How does a small helical protein grip a surface that mixes exposed hydrocarbon with polar and acidic groups? That is the problem at this site on a lipocalin-like domain-containing protein from Niabella, where strands bearing small and hydrophobic residues meet loops carrying carboxylates and amides.

Target sequence: MSIVKHRFSLPQGMIPFLFLCITAGCSKDFFKPYSERIIGRWELYDTNKIGLGSSRIVYSEGSFQFSSDGSFFYTRRSGAQYAGTWRLKKYTVTVTNSEGQQSSEQKHSLLLSATNIEDQQVLAENFDDLNFTGTDRFKAEVSNNFNTVTYKFKRN

Starting minibinder, 67 residues: QKTNAEYAYQFELAARMFRNAGDDLEKLKQALKAFKKLAKDAADNPFFRSVSEKQIKRIKAKIKKLQ

Predicted structure:
Amino acid sequence: MSIVKHRFSLPQGMIPFLFLCITAGCSKDFFKPYSERIIGRWELYDTNKIGLGSSRIVYSEGSFQFSSDGSFFYTRRSGAQYAGTWRLKKYTVTVTNSEGQQSSEQKHSLLLSATNIEDQQVLAENFDDLNFTGTDRFKAEVSNNFNTVTYKFKRN
Amino acid sequence: QKTNAEYAYQFELAARMFRNAGDDLEKLKQALKAFKKLAKDAADNPFFRSVSEKQIKRIKAKIKKLQ
Repeated sequence: MSIVKHRFSLPQGMIPFLFLCITAGCSKDFFKPYSERIIGRWELYDTNKIGLGSSRIVYSEGSFQFSSDGSFFYTRRSGAQYAGTWRLKKYTVTVTNSEGQQSSEQKHSLLLSATNIEDQQVLAENFDDLNFTGTDRFKAEVSNNFNTVTYKFKRN
Repeated sequence: QKTNAEYAYQFELAARMFRNAGDDLEKLKQALKAFKKLAKDAADNPFFRSVSEKQIKRIKAKIKKLQ
């Protein structure tokens, strides 16, 4: 059926139609900014490196808590606790396909900084490419000229 | 009143001062002052008050050992 119905039955069809569009067509999380979607607790369950050279893997496992005030709490499986901050930034890149056509793509970077509450060791990382791979999953990458480290997270 | 993010940043700055102080007594006293300020500022935040008081104890012990 055509979308034309949206123009004909604005008042009396609005509530059921809006409900159907929300529930049938799209997840609410899909339309939220990444800074809202990331709020909550996540488990890092996979870290994979592809490429040459050394990579400093700053985060290898554990629980990641993101709060709306920009605070960040990280707990290793050992129980070691870190407190710090997080920030997401959205940026635009130009993507050129194999036919030379250019388009704009938005990417998100995640800046994490956390300090061990006992020994003051700092874990800092800038994930240059973060994408949600499902409602309760996201993937974050750190790349340099030689390798890419991919981190996979699932919501607790 | 500060947010958790503001306390976390204040904790990071104080922790950096302590980490960078080494055995320098004047720098250790500066780090001690920074954690005392955080503990006072975070009176209504049990987590940041507790971790700050822990660091105060550690810095005081280190100062005593060096004197």

All structures and binding effects here are model predictions, and none is an experimental finding. The binder engages the site mainly through helices 1 and 3. Each step edits the incumbent, the best design so far, and is judged against it.

## Step 1: N4R/F47T

For binding to the target, is N4R/F47T an upgrade or a downgrade?

Prediction: A large downgrade. In the incumbent, N4 on helix 1 makes a backbone hydrogen bond to target D69, and F47 on helix 3 rests against target F73, A83 and I117. The variant cannot be placed reliably. Losing the aromatic ring is a plausible cause, but the two edits cannot be separated.

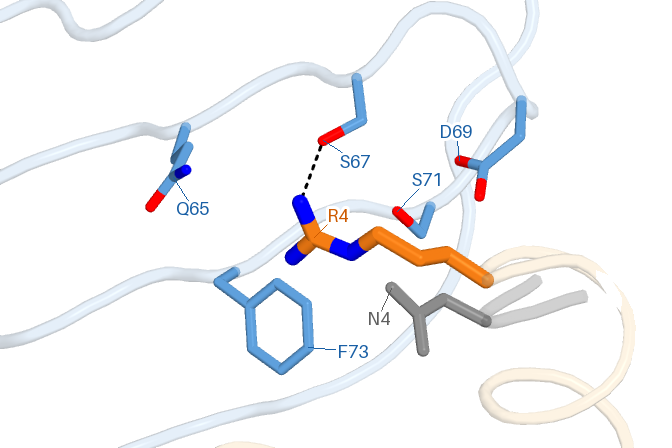
N4R near target D69, S71 and F73, with the old side chain gray, the new one orange and target residues blue. The close-ups each come from a single predicted structure, whose polar contacts are dashed; the description keeps to bonds found in a majority of the models.

## Step 2: F11S

If we introduce F11S, should we expect the binder to improve?

Prediction: No, expect a steep decline. F11 on helix 1 covers target T115 and I117, and with serine no dependable complex emerges. A small hydroxyl side chain probably cannot shield those carbon-rich groups from water.

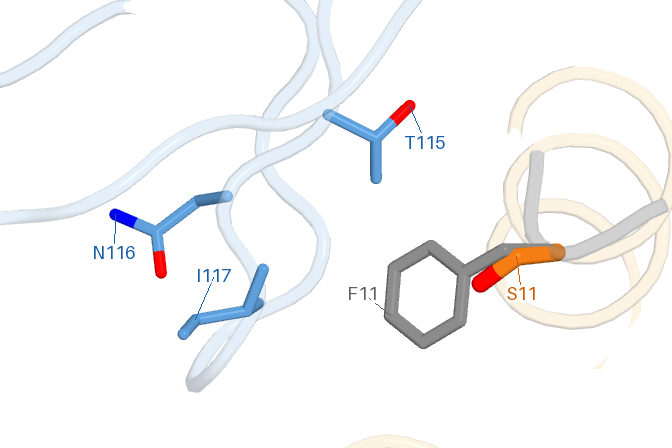
F11S overlaid on the earlier pose, beside target T115 and I117.

## Step 3: F11L

Following F11L, how does the binder compare with the incumbent?

Prediction: It binds far better and becomes the incumbent. L11 keeps the contact with target T115 but gives up I117. Binder E12 and R16 now meet target V122, and binder Q55 gains a hydrogen bond to the target backbone at E118, while binder R19 loses its own at Q120. Leucine may preserve the hydrophobic cover that serine lacks while letting helix 1 settle more closely than a rigid ring allows.

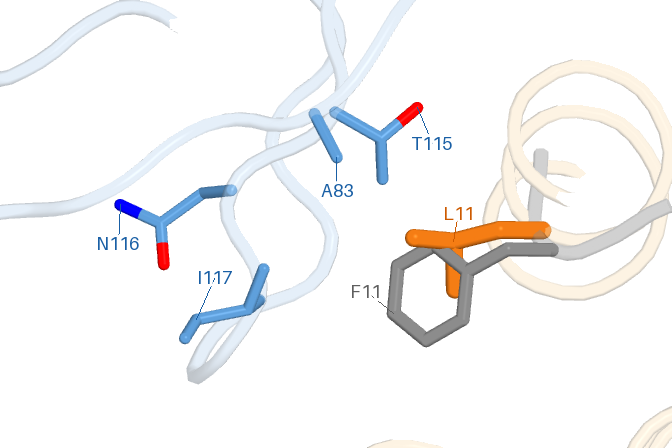
F11L beside target A83, T115 and I117.

## Step 4: F18W

What verdict would you give F18W for binding the target?

Prediction: Strongly unfavourable; binding goes down. F18 on helix 1 lies against target Q120, whereas the tryptophan variant has no trustworthy placement. Either ring can in principle lie against a glutamine, so this contact does not explain the result.

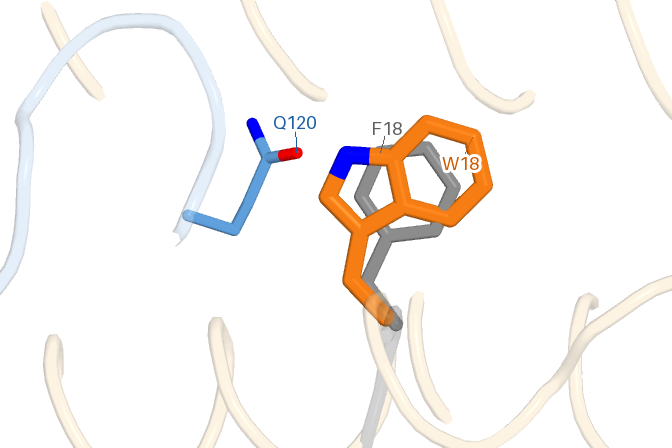
F18W overlaid on the earlier pose, beside target Q120.

## Step 5: F47Y

Is the F47Y variant an upgrade or a downgrade?

Prediction: A severe downgrade. Binder F47 sits on the hydrophobic patch of target F73, A83 and I117, and with tyrosine the binding geometry becomes uncertain. The only addition is a hydroxyl, which may crowd the patch or shed its water without finding a partner.

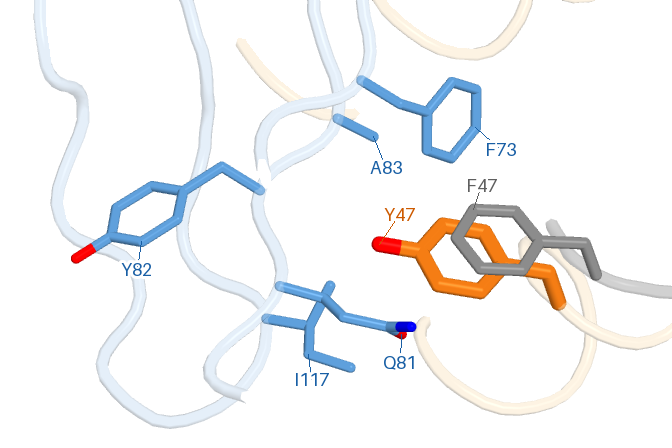
F47Y beside target F73, A83 and I117.

## Step 6: R58Y

Should we expect R58Y to improve the binder?

Prediction: No, expect a large decline. R58 on helix 3 donates a hydrogen bond to the backbone of target E118, and the variant finds no convincing fit. A flexible, positive side chain probably suits this acidic loop better than a stiff, neutral ring.

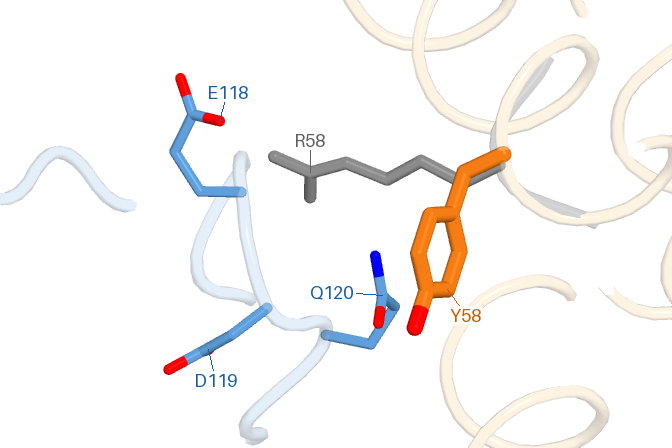
R58Y overlaid on the earlier pose, near target E118, D119 and Q120.

## Step 7: R58K/I59L

After R58K/I59L, how does binding compare with the incumbent's?

Prediction: It is better, and both edits carry forward alongside F11L. K58 keeps arginine's charge and its hydrogen bond to the backbone of target E118. Binder position 59 makes no lasting target contact as either residue, while binder R19 regains its bond to the backbone of target Q120. Either edit, or both, could be responsible.

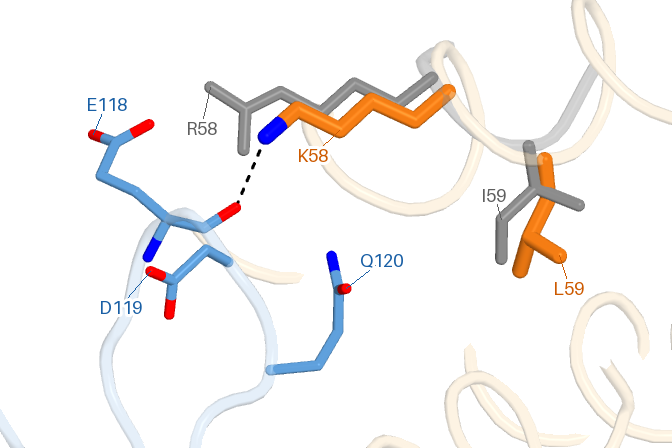
R58K/I59L with target E118, D119 and Q120.

## Step 8: K54R

What is your verdict on K54R?

Prediction: Neutral; binding is about flat, and the incumbent stays. K54 on helix 3 forms a salt bridge with target E118. Arginine preserves it and adds a hydrogen bond to the backbone of target I117, which may merely replace a bond to water.

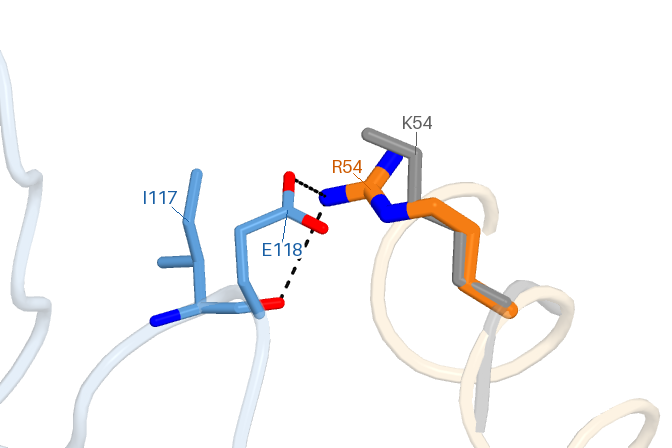
K54R beside target I117 and E118.

## Step 9: A5E

Does A5E upgrade or downgrade binding?

Prediction: It is a major downgrade. A5 on helix 1 nestles against target G70 and S71, and glutamate leaves the complex poorly defined. The longer side chain probably lacks room, and its charge may be repelled by nearby target D69.

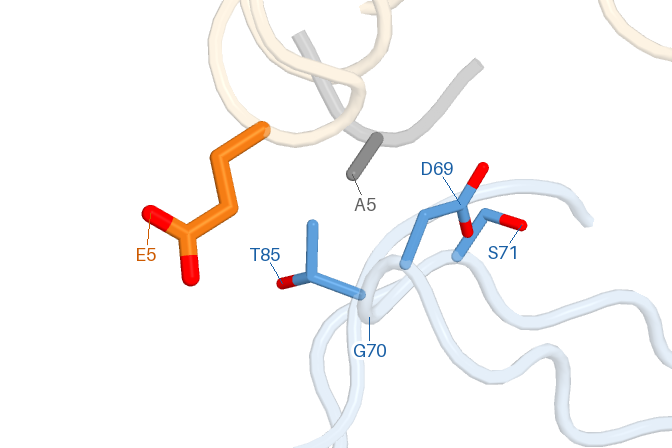
A5E near target D69, G70 and S71.

## Step 10: E12D

If we make E12D, should binding improve?

Prediction: No, expect a sharp drop. E12 on helix 1 hydrogen-bonds to target S113 and leans on V122. Aspartate bonds to target T115 instead, and binder K54 gains packing against target E118. With charge unchanged, glutamate's extra methylene seems to supply useful reach and contact surface.

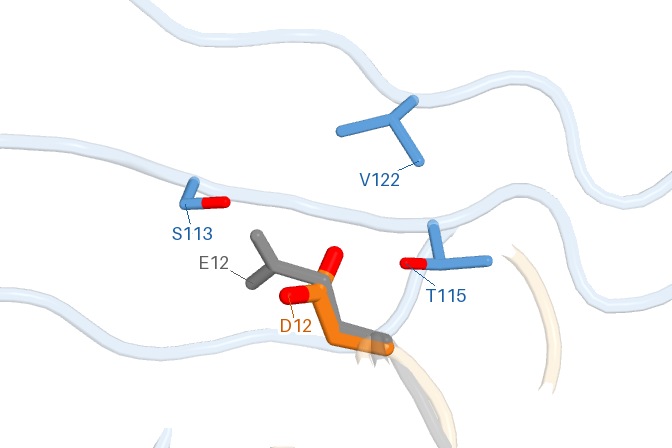
E12D among target S113, T115 and V122.

## Step 11: A8Q/V51L

Following A8Q/V51L, how does the binder measure up to the incumbent?

Prediction: It binds far worse. A8 on helix 1 lies against target G84, and V51 on helix 3 touches target I117. The variant has no reliable docked arrangement. Both edits add bulk at existing contacts, so crowding is plausible, though this step cannot say where.

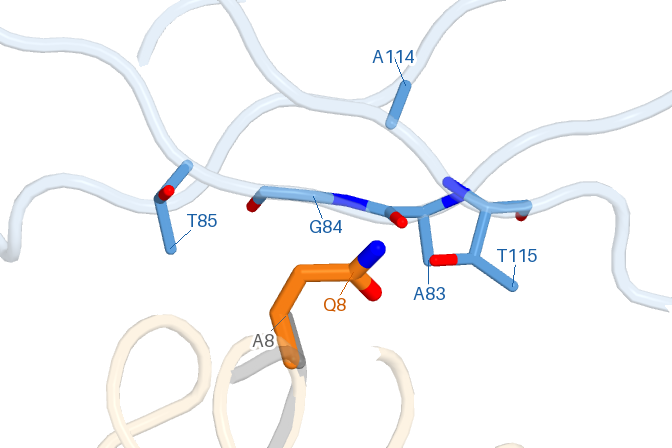
A8Q overlaid on the earlier pose, near target A83, G84 and T85.

## Step 12: R16Y/K58G

How would you judge R16Y/K58G for binding?

Prediction: Very unfavourable; binding falls. R16 on helix 1 rests on target V122, and binder K58 bonds to the backbone of target E118, but the variant's position is unresolved. Glycine removes the bonding side chain and may loosen helix 3, while tyrosine may fit poorly. Neither can be blamed alone.

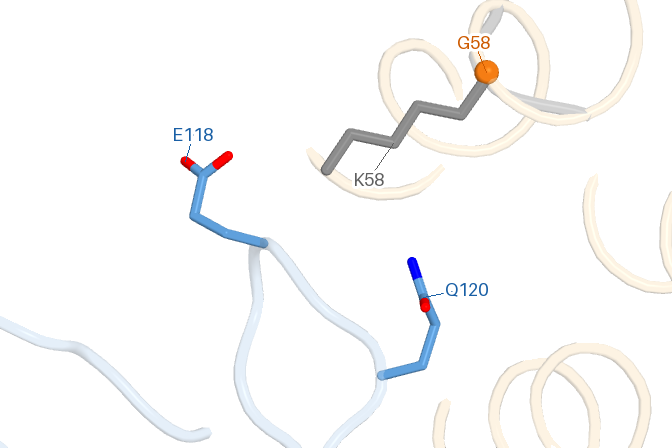
K58G overlaid on the earlier pose, near target E118 and Q120.

## Step 13: R19Q/V51K

Is R19Q/V51K an upgrade or a downgrade for this target?

Prediction: A large downgrade. R19 on helix 1 bonds to the backbone of target Q120, and binder V51 covers target I117. No credible complex results from the edits. Placing a charge against isoleucine is probably costly, although the shorter, neutral Q19 could also contribute.

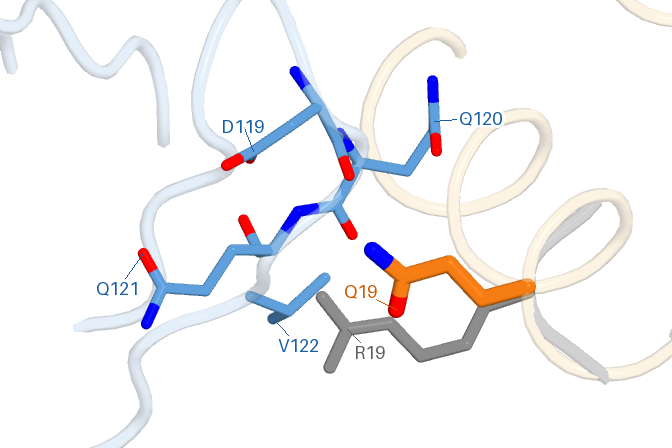
R19Q overlaid on the earlier pose, near target D119, Q120 and Q121.

## Step 14: F18W

If we introduce F18W into the present incumbent, should we expect improvement?

Prediction: Yes, improvement is expected, and the edit is kept. W18 lies against target Q120, as F18 does. Binder Q55 trades its hydrogen bond to the target backbone at E118 for bonds at I117 and D119, and binder K54 loses its salt bridge with target E118.

The same edit fares far worse in step 4, and the backgrounds differ only by R58K/I59L. That pair may help accommodate the larger ring, although the contacts do not show how.

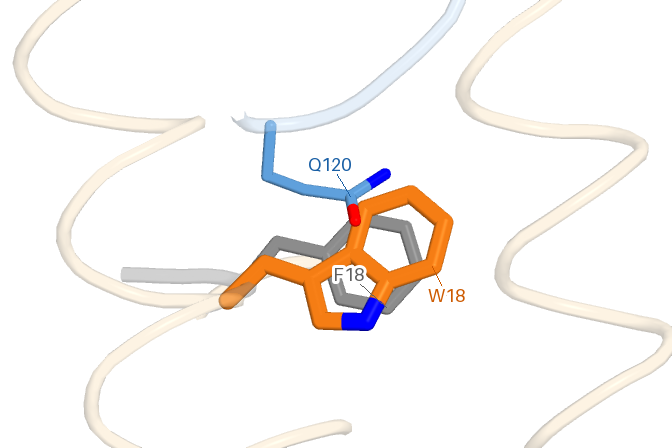
F18W beside target Q120.

## Step 15: A8L

With A8L, how does the binder compare with the incumbent?

Prediction: It binds much worse. Binder A8 faces target G84, and the leucine variant cannot be positioned with confidence. Glycine has no side chain, so a helix can approach its strand closely, and leucine probably props the two apart.

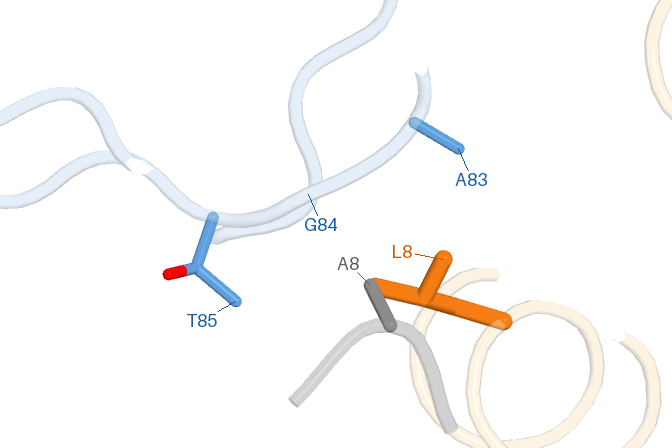
A8L beside target A83, G84 and T85.

## Step 16: T3N/W18Y

What verdict would you give T3N/W18Y?

Prediction: Strongly unfavourable; binding drops. T3, in a binder loop, rests on target D69, which asparagine only grazes. Y18 still meets target Q120, but binder Q55 returns to the target backbone at E118, leaving I117 and D119, and binder F48 loses touch with target F73. The binder seems to shift across the site, and either edit could be the cause.

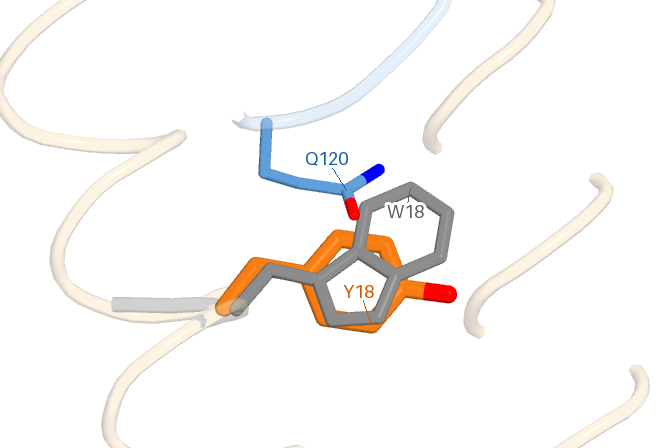
W18Y beside target Q120.

## Step 17: N4W

For binding, is N4W an upgrade or a downgrade?

Prediction: A steep downgrade. Binder N4 makes a backbone hydrogen bond to target D69, and with tryptophan no clear binding mode appears. That bond need not depend on the side chain, so bulk or a disturbed start to helix 1 may be responsible. The arginine in step 1 fits this reading without proving it.

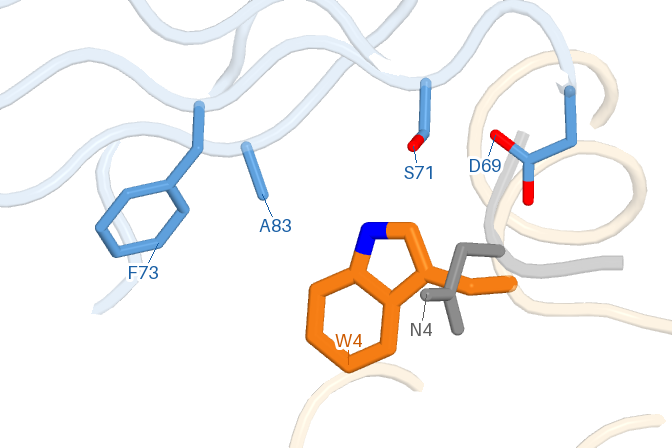
N4W near target D69, S71 and F73.

## Step 18: A8Q

Should we expect A8Q on its own to improve the binder?

Prediction: No, expect a large decline. The close fit of binder A8 against target G84 gives way to an uncertain placement. In this background A8Q does the damage without V51L. Since polar glutamine and hydrophobic leucine both fare badly, size is the likely constraint.

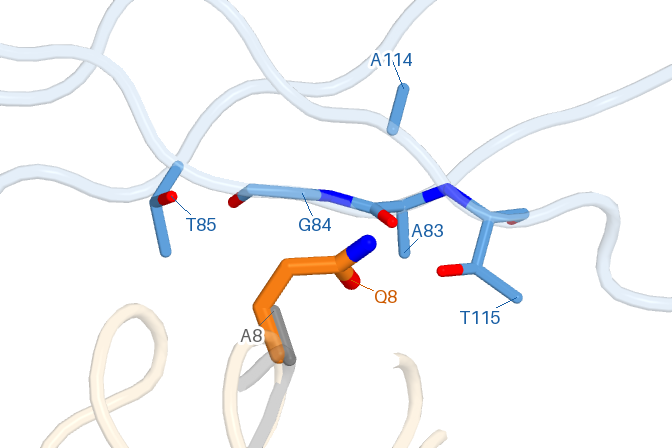
A8Q overlaid on the earlier pose, near target G84, T85 and T115.

## The resulting design

The best design comes from step 14, carries F11L/F18W/R58K/I59L, and is predicted to bind far better than the start, with a confidently modelled interface.

Final sequence: QKTNAEYAYQLELAARMWRNAGDDLEKLKQALKAFKKLAKDAADNPFFRSVSEKQIKKLKAKIKKLQ

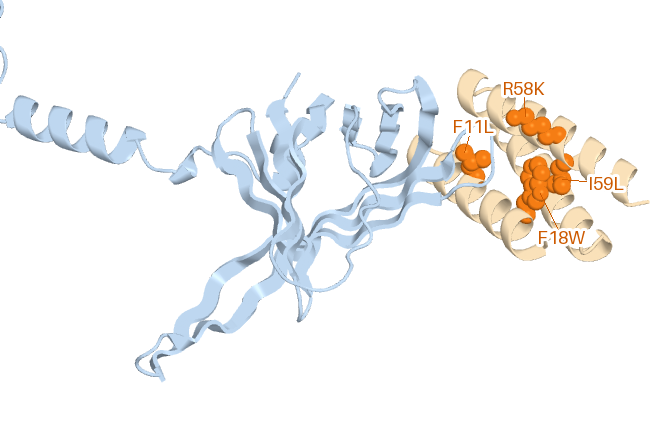
The whole final complex, with the target pale blue, the binder pale orange and side chains that differ from the start as orange spheres.

Along binder helix 1, the predictions favour side chains sized to the surface opposite. They keep a compact N4 by target D69, and alanines at 5 and 8 facing target G70 and G84. They prefer leucine at 11 against target T115, and glutamate at 12 to reach target S113 and V122. Position 18 presents an aromatic ring to target Q120, with tryptophan favoured only once R58K/I59L is present.

On helix 3, the favoured design covers target F73 and A83 with binder F47 and F48, and target I117 with binder V51. Binder Q55 hydrogen-bonds to the target loop's backbone, while a flexible, positive K58 engages both the backbone and the carboxylate of target E118. Support for F48 and Q55 comes from contacts alone, and V51 is edited only in pairs.

The predictions argue against bulk at binder positions 4 and 8, glutamate at 5, serine at 11, a shorter acid at 12, and tyrosine at 47 or 58. They favour small residues where the backbones approach, well-fitted hydrocarbon over the hydrophobic patches, and hydrogen-bond donors along the acidic loop.